The binder covers two helices and their adjoining loops on a SUI1 domain-containing protein from Eumetazoa, a surface where hydrophobic side chains lie among lysines and a glutamate. All structures and binding outcomes here are computed, and none has been tested by experiment.

Target sequence: RERESVIHGRASDPFADASKGDDLLPAGTEDYIHIRIQQRNGRKTLTTVQGIADDYDEKKLVKAFKKKFACNGTVIEHPEYGEVIQLQGDQRKNICQFLVEIGLAKDDQLKVHGF

Starting binder, a nanobody: DVQLVESGGGLVQPGGSLRLSCAASGFTESILVMGWFRQAPGKEREFIGAILVETGMTWYAYSEKGRFTISRDNSKNTLYLQMNSLRPEDTAVYYCAAGLDGDVGDDSWDYWGQGTLVTVSS

Structure prediction before any mutation:
Amino acid sequence: RERESVIHGRASDPFADASKGDDLLPAGTEDYIHIRIQQRNGRKTLTTVQGIADDYDEKKLVKAFKKKFACNGTVIEHPEYGEVIQLQGDQRKNICQFLVEIGLAKDDQLKVHGF
Amino acid sequence: DVQLVESGGGLVQPGGSLRLSCAASGFTESILVMGWFRQAPGKEREFIGAILVETGMTWYAYSEKGRFTISRDNSKNTLYLQMNSLRPEDTAVYYCAAGLDGDVGDDSWDYWGQGTLVTVSS
């Protein structure tokens, strides 16, 4: 099935897809919100959310995600991508649904990786 | 009995301003997010913007760029929508919505108000 990053999570960078050229972006956006999972050589899965607009406060968002999804989470600084939200577990469906439902993102702005 | 009650709608001339209010009452659970939507005749309901109740972070639909402002008065448990530079295309029924903290369901918007009509016309 869909957890393509499960066993190779440690050997694969969850940001690898983000460096690929992709000329077929949805209308009206060059920037996607990228939702990825990372699984290291263990059982722990992390979900990362990258590309939320700079004018939003990711620390405030993480507080809401933690409450809504009952999970741990934090904001990290990535050298290339800036602030990135990390959530414990595979939260890909939960984040995608929540962002769309609360209007912070549209479906065509989200790129979910590792399905 | 949980209620969201919108007020402040009415007739306004193009270029004018209106401030909508949404009074929340009867909530026994914590509110995570509140927001504004609108629905013009014959169109699908459209998201306007929202606020995270605990932190005050706001965000808006791109199409409302700079004309609409959301704020909240915690002491009165009231959500506001300030609308400036109104145009006939803003004519719609405006709805307030709330999503609860700790809701394990799929729906992020648990409660909706009845709506208040805004008409922008000469």

Numbering runs sequentially along each chain, without an antibody scheme. At the start, the binder's CDR1 rests on target Ala64, Lys68 and Phe98, CDR2 reaches from target Tyr56 to Lys67, and CDR3 meets both helices. Each variant is built from and compared with the reference, the best design so far.

Q: Would Met57→Phe + Trp59→Gln be considered an affinity-maturing change?

A: No, it is predicted to erode affinity sharply. In CDR2, Met57 lies against target Tyr56, Lys60 and Leu61, while Trp59 covers target Tyr56, Ile102 and Leu104 and hydrogen-bonds to the Ile102 backbone. The variant cannot be placed reliably. Losing the indole is a plausible cause, though the two mutations are not separated.

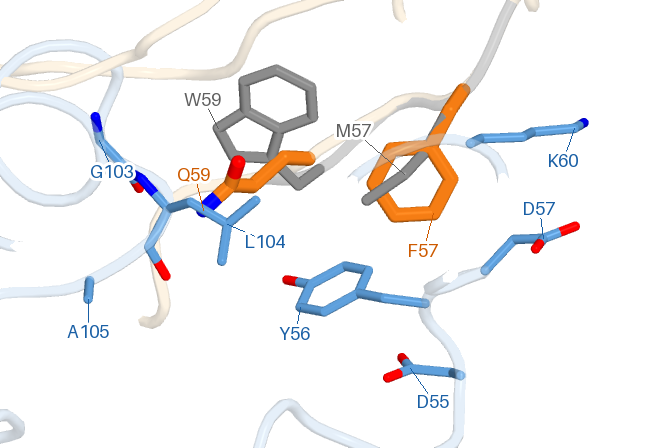
Met57→Phe + Trp59→Gln on the reference pose near target Tyr56, Lys60 and Leu104, with old side chains gray, new ones orange and target residues blue. The close-ups each come from a single predicted structure, whose polar contacts are dashed; only those that persist from model to model count as bonds in the text.

Q: Is Gly105→Glu a gain or a loss for binding?

A: Seemingly a loss, and a large one in the prediction. Gly105 in CDR3 has no stable contact with the target, and the variant's placement is uncertain, so contacts do not explain the result.

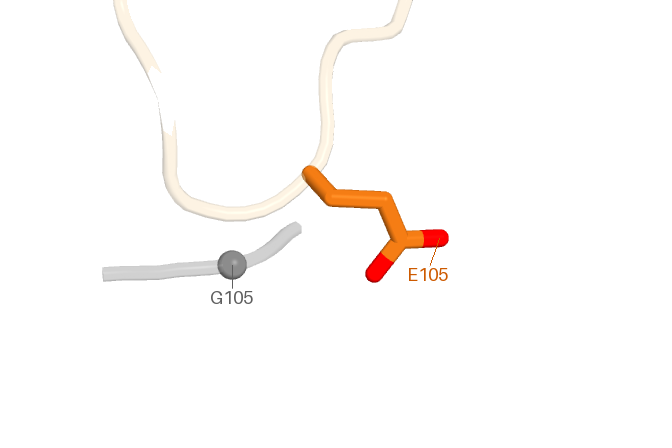
Gly105→Glu, with no target residue close enough to draw.

Q: Where does Asp103→Asn + Ser108→Leu belong: stronger binder, weaker binder, or no change?

A: A much weaker binder, as modelled. In CDR3, Asp103 makes a backbone hydrogen bond to target Lys68, and Ser108 touches target Phe98 and hydrogen-bonds to Glu101. No dependable pose emerges for the variant. Leucine lacks serine's hydroxyl, which may matter, but either mutation could be responsible.

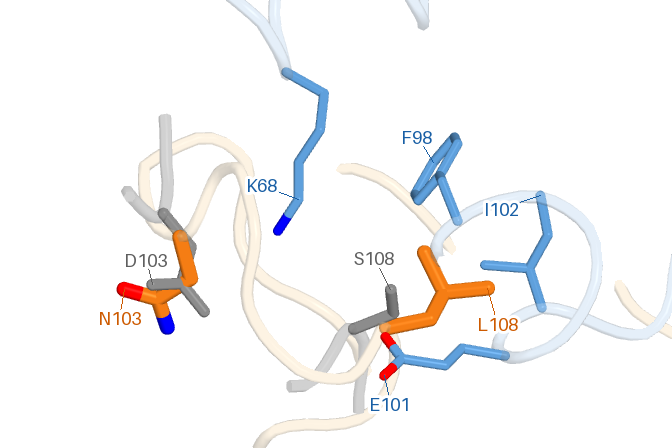
Asp103→Asn + Ser108→Leu on the reference pose, with target Lys68, Phe98 and Glu101.

Q: Would Asp101→Ile + Gly105→Thr mature affinity?

A: No, predicted affinity falls steeply. The binder's Asp101 leans on target Lys67, while Gly105 has no regular partner, and the variant's contacts cannot be read with confidence. Two β-branched side chains might hinder this CDR3 from taking its bound shape.

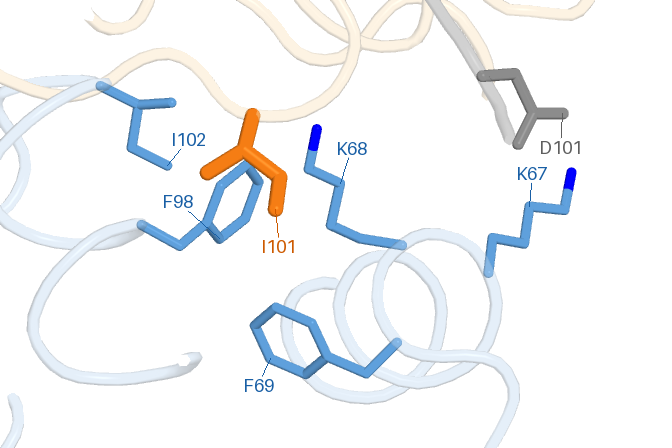
Asp101→Ile on the reference pose, near target Lys67, Lys68 and Phe69.

Q: In your view, is Gly99→Met + Asp107→Ile a gain or a loss?

A: A large predicted gain, and this variant becomes the reference. Where Gly99 in CDR3 offers no lasting contact, methionine reaches target Lys68, Phe98, Glu101 and Ile102. The binder's Asp107 holds a negative charge near target Glu101, whereas isoleucine settles against target Lys68, Asn94, Gln97, Phe98 and Glu101.

Binder Leu100 and Trp109 gain backbone hydrogen bonds to target Lys68 and Glu101 respectively, while binder Asp103 loses its bond to Lys68. The pair probably helps by burying hydrophobic surface and relieving repulsion, though neither mutation can be credited alone.

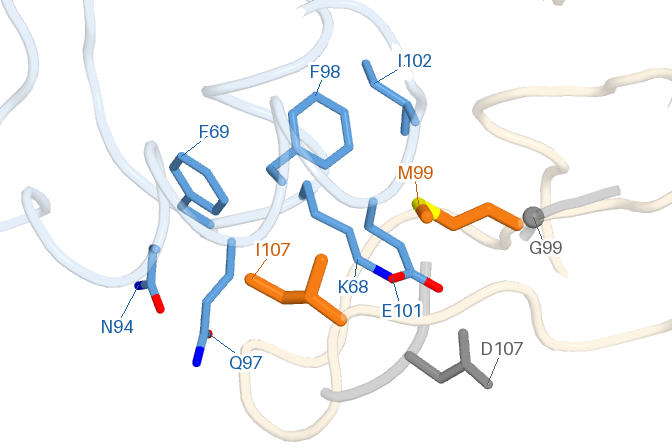
Gly99→Met + Asp107→Ile, with target Lys68, Asn94, Gln97, Phe98, Glu101 and Ile102.

Q: Which bin fits Asp103→Pro: stronger binder, weaker binder, or no change?

A: A stronger binder by prediction, so the mutation joins the reference. The aspartate only grazes target Lys68, while proline sits against target Ala70, in the loop just past the helix. Its nonpolar ring suits alanine's methyl group and may also steady CDR3.

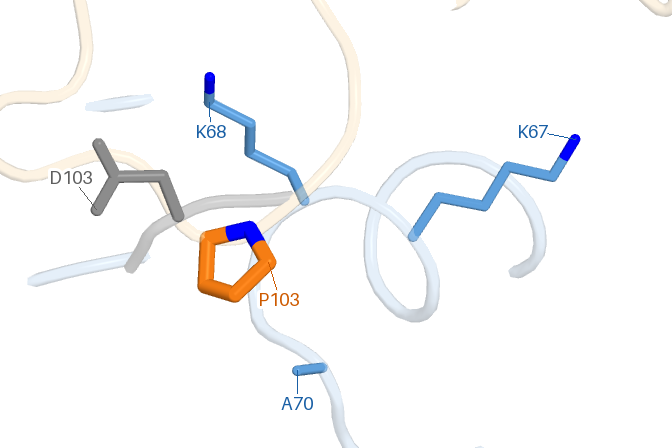
Asp103→Pro, with target Lys67, Lys68 and Ala70.

Q: Would Ile107→Trp count as affinity maturation?

A: No, it severely erodes computed affinity. In the current reference, Ile107 fits against target Asn94, Gln97 and Phe98. Tryptophan leaves Asn94 and spreads onto target Lys68, Phe69 and Glu101. Despite new polar contacts elsewhere, binder Leu32 loses target Ala64 and Lys67, and framework Phe47 loses target Ile102. The bulky ring seems to fit at the expense of other packing.

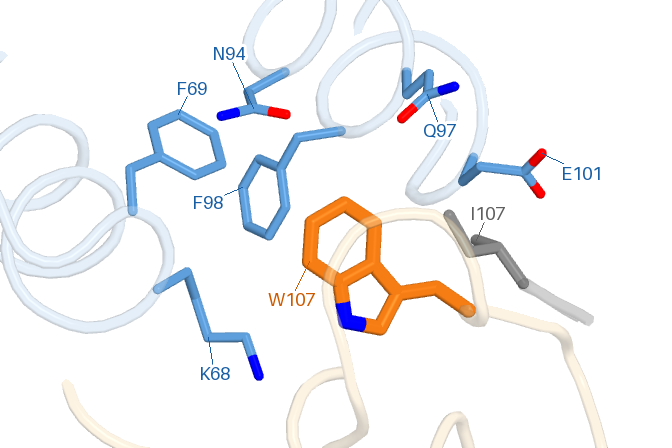
Ile107→Trp on the variant's pose, with target Lys68, Phe69, Asn94 and Phe98.

Q: On this reference, is Gly105→Glu a gain or a loss?

A: Seemingly neither; the prediction is a wash, and glycine stays. The glutamate brushes target Gln97, and binder Val33 picks up target Phe98. The same mutation is very costly in the starting design, so its effect appears to depend on the rest of CDR3.

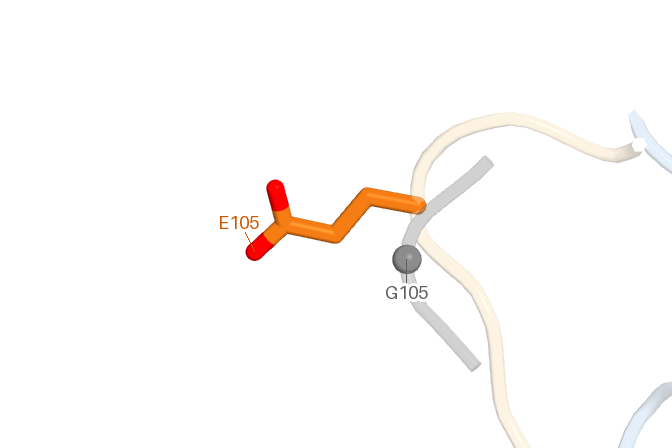
Gly105→Glu, with no target residue within drawing range.

Q: How would you sort Leu32→Tyr + Trp59→Tyr: stronger, weaker, or unchanged?

A: Far weaker in the model. In CDR1, Tyr32 keeps leucine's contacts with target Ala64, Lys68 and Phe98 and adds a hydrogen bond to the Ala64 backbone, but drops Lys67. In CDR2, Tyr59 keeps all of tryptophan's partners. Elsewhere some contacts form, while binder Val33, Leu52 and Met99 lose target Ile102, Lys60 and Lys68 respectively. Disturbed packing may be the cost, from either mutation or both.

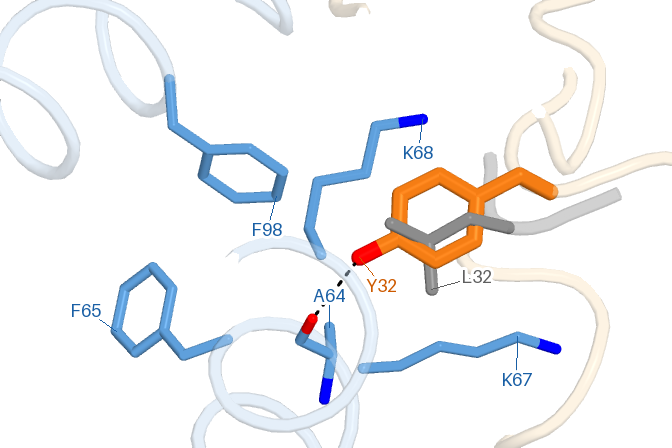
Leu32→Tyr, with target Ala64, Lys67, Lys68 and Phe98.

Q: Is Met99→Val + Ile107→Ser an affinity-maturing change?

A: No, expected affinity drops a long way. Valine only skims target Lys68, Phe98 and Ile102, which methionine presses against. Serine gives up target Asn94, Gln97 and Phe98 for a faint touch on Glu101, and binder Trp109 loses a backbone hydrogen bond. The shorter side chains apparently cannot cover the patch around target Phe98.

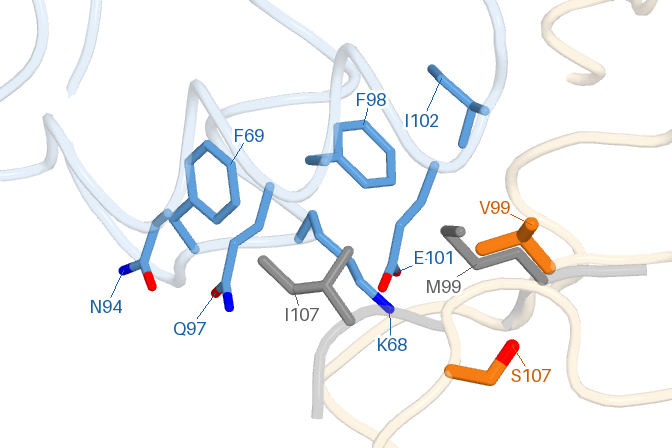
Met99→Val + Ile107→Ser, with target Lys68, Gln97, Phe98 and Ile102.

Q: Would you call Leu32→Phe + Pro103→Ser a gain or a loss?

A: A heavy loss, as computed. Phenylalanine meets the same target residues as leucine, while serine leaves target Ala70 and scarcely reaches Lys68. CDR3 gains other contacts, but binder Val33 and Leu52 again lose target Ile102 and Lys60. That echo suggests an aromatic ring fits poorly at binder position 32, though removing the proline may also contribute.

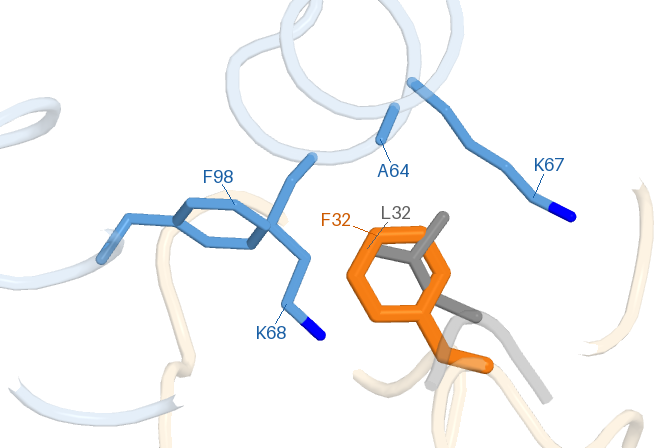
Leu32→Phe, with target Ala64, Lys67, Lys68 and Phe98.

Q: Does Asp106→Thr give a stronger binder, a weaker binder, or no change?

A: No real change is predicted, and the reference stands. Asp106 in CDR3 has no consistent target partner. Threonine gains a backbone hydrogen bond to target Lys68, showing that an added bond need not improve a design.

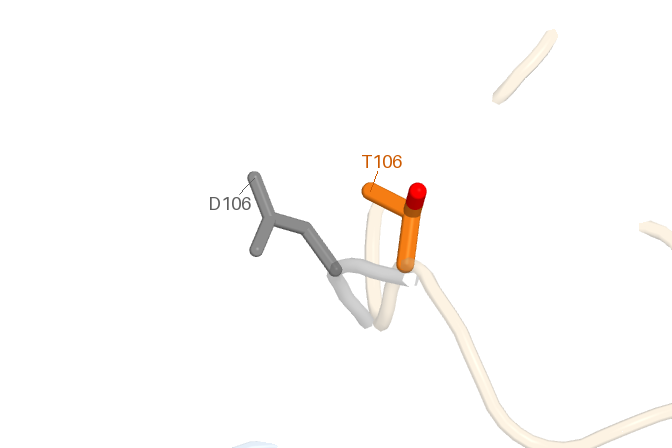
Asp106→Thr, with no target residue near enough to show.

Q: Would Thr58→Met be considered affinity-maturing?

A: No, modelled affinity stays about flat. Both side chains make only glancing contact with target Tyr56. Although its CDR2 neighbours engage that ring, this position seems unable to use the extra length.

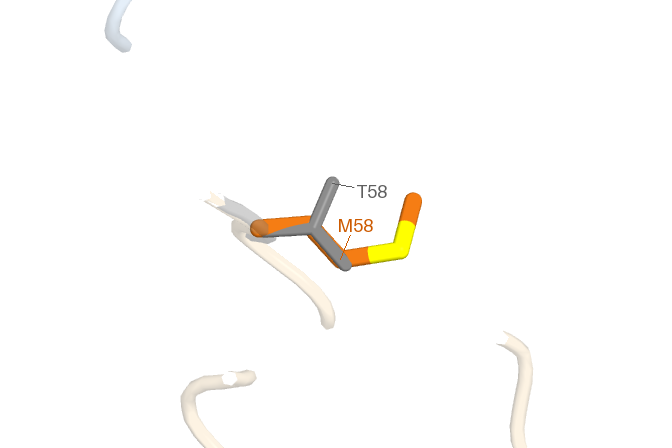
Thr58→Met, with no target residue close enough to draw.

Q: Is the Asp101→Asn variant a gain or a loss?

A: Seemingly neither, according to the prediction. The binder's aspartate and the similarly shaped asparagine both rest on target Lys67, which suggests that the negative charge contributes little here.

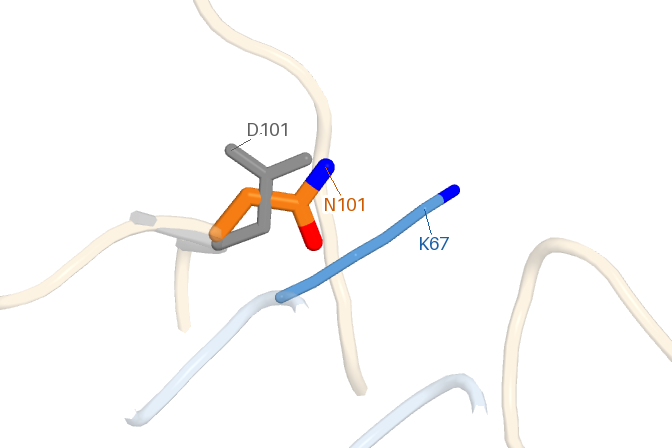
Asp101→Asn, with target Lys67.

Q: Where does Ser108→Arg fall: stronger, weaker, or unchanged?

A: Essentially unchanged in predicted binding. By now the binder's Ser108 hardly meets target Glu101, and arginine does no more, forming no salt bridge despite its opposite charge. Binder Val104 gains target Ala70 without evident benefit.

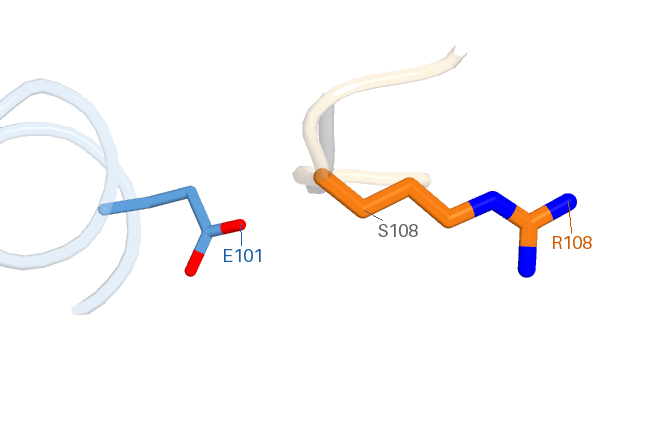
Ser108→Arg, with target Glu101.

Q: Would Val104→Ile mature affinity?

A: No, computed affinity stays roughly level, and valine remains. In CDR3, valine just grazes target Lys68, whereas isoleucine lies against target Phe69. The added hydrophobic contact is apparently too modest to matter.

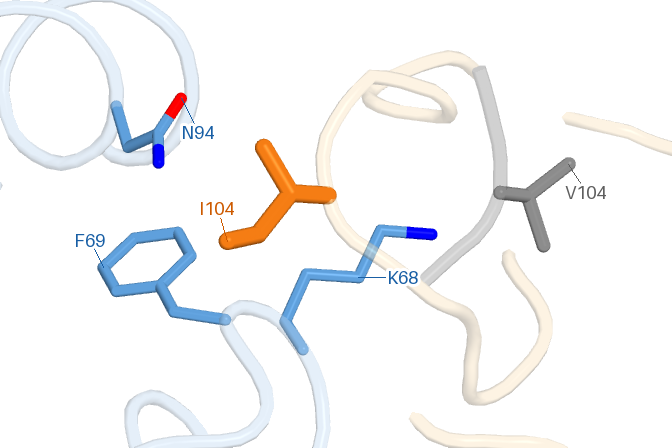
Val104→Ile on the variant's pose, with target Lys68, Phe69 and Asn94.

Q: Do you see Val104→Leu + Ser108→Asp as a gain or a loss?

A: A predicted loss. The new leucine reaches target Phe69 and Asn94, but the aspartate brings a negative charge beside target Glu101, and binder Trp109 loses a backbone hydrogen bond to that glutamate. Repulsion is a reasonable suspect, since arginine is tolerated at the same position, although the leucine is not tested alone.

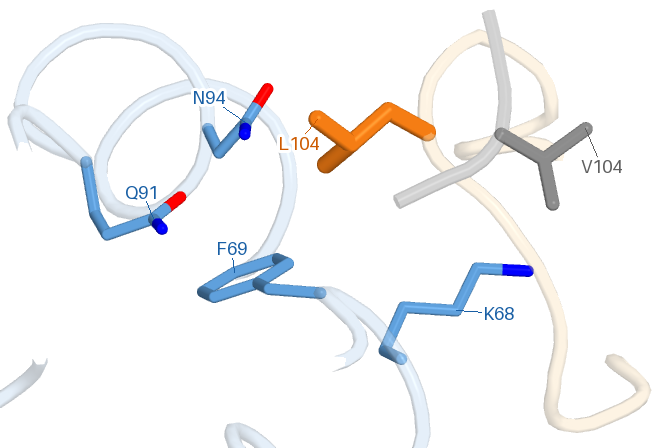
Val104→Leu, with target Lys68, Phe69, Gln91 and Asn94.

Q: Which bin takes Trp109→Lys: stronger binder, weaker binder, or no change?

A: A far weaker binder is expected. Trp109 in CDR3 lies over target Glu101 and Ile102 and shares hydrogen bonds with Glu101, while lysine holds no lasting contact. The binder shifts, gaining some CDR3 contacts as its Leu32 leaves target Ala64 and Lys67 and its Phe47 leaves target Ile102. The indole appears to be an anchor that a positive charge cannot replace.

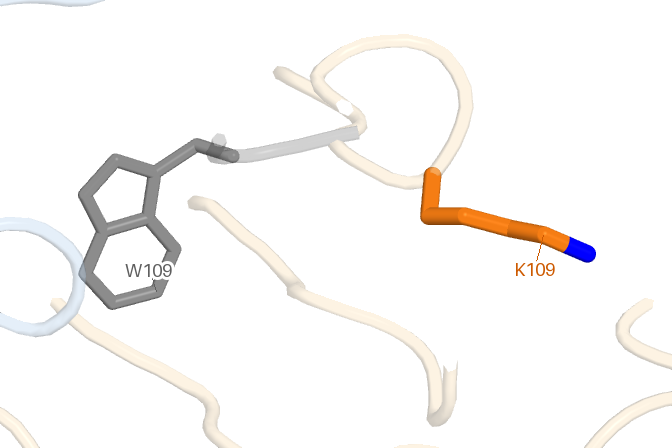
Trp109→Lys on the variant's pose, with no target residue near enough to show.

The best design overall carries Gly99→Met + Asp103→Pro + Asp107→Ile. It is predicted to bind far better than the starting nanobody, and its interface is modelled with confidence.

Final sequence: DVQLVESGGGLVQPGGSLRLSCAASGFTESILVMGWFRQAPGKEREFIGAILVETGMTWYAYSEKGRFTISRDNSKNTLYLQMNSLRPEDTAVYYCAAMLDGPVGDISWDYWGQGTLVTVSS

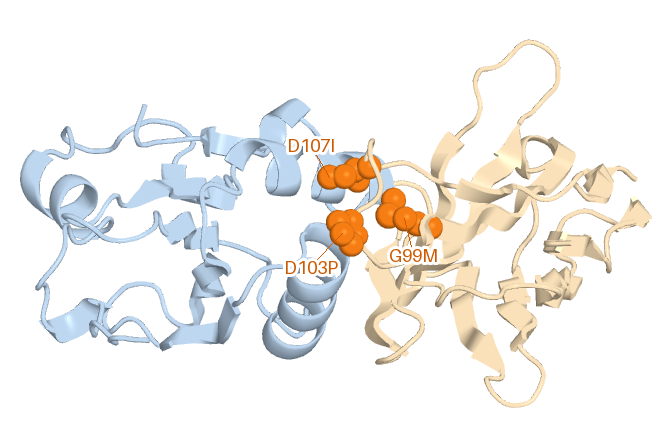
The whole final complex, with the target pale blue, the binder pale orange and the side chains of Met99, Pro103 and Ile107 as orange spheres.

The predictions favor a binder that covers target Phe98 and Ile102 with well-fitted hydrophobic side chains. In CDR3, that means a long, flexible methionine at 99 paired with a medium-sized isoleucine at 107, and tryptophan at 109. Proline at 103 extends the contact to target Ala70, while the loop's backbone hydrogen-bonds to target Lys67, Lys68 and Glu101. Outside CDR3, the favored design keeps aliphatic Leu32 against both helices, Phe47 on target Ile102, Met57 and Trp59 around target Tyr56, and Glu54 in a salt bridge with target Lys67.

On the improved binder, positions 58, 101, 104, 105, 106 and 108 each accept a single mutation with little predicted effect. The models argue against tryptophan's bulk at 107, shrinking 99 and 107 together, and trading the ring at 109 for lysine. With less certainty, because the evidence comes from paired mutations, they also disfavor aromatic rings at 32, replacing Trp59, and acidic side chains at 107 or 108, next to target Glu101.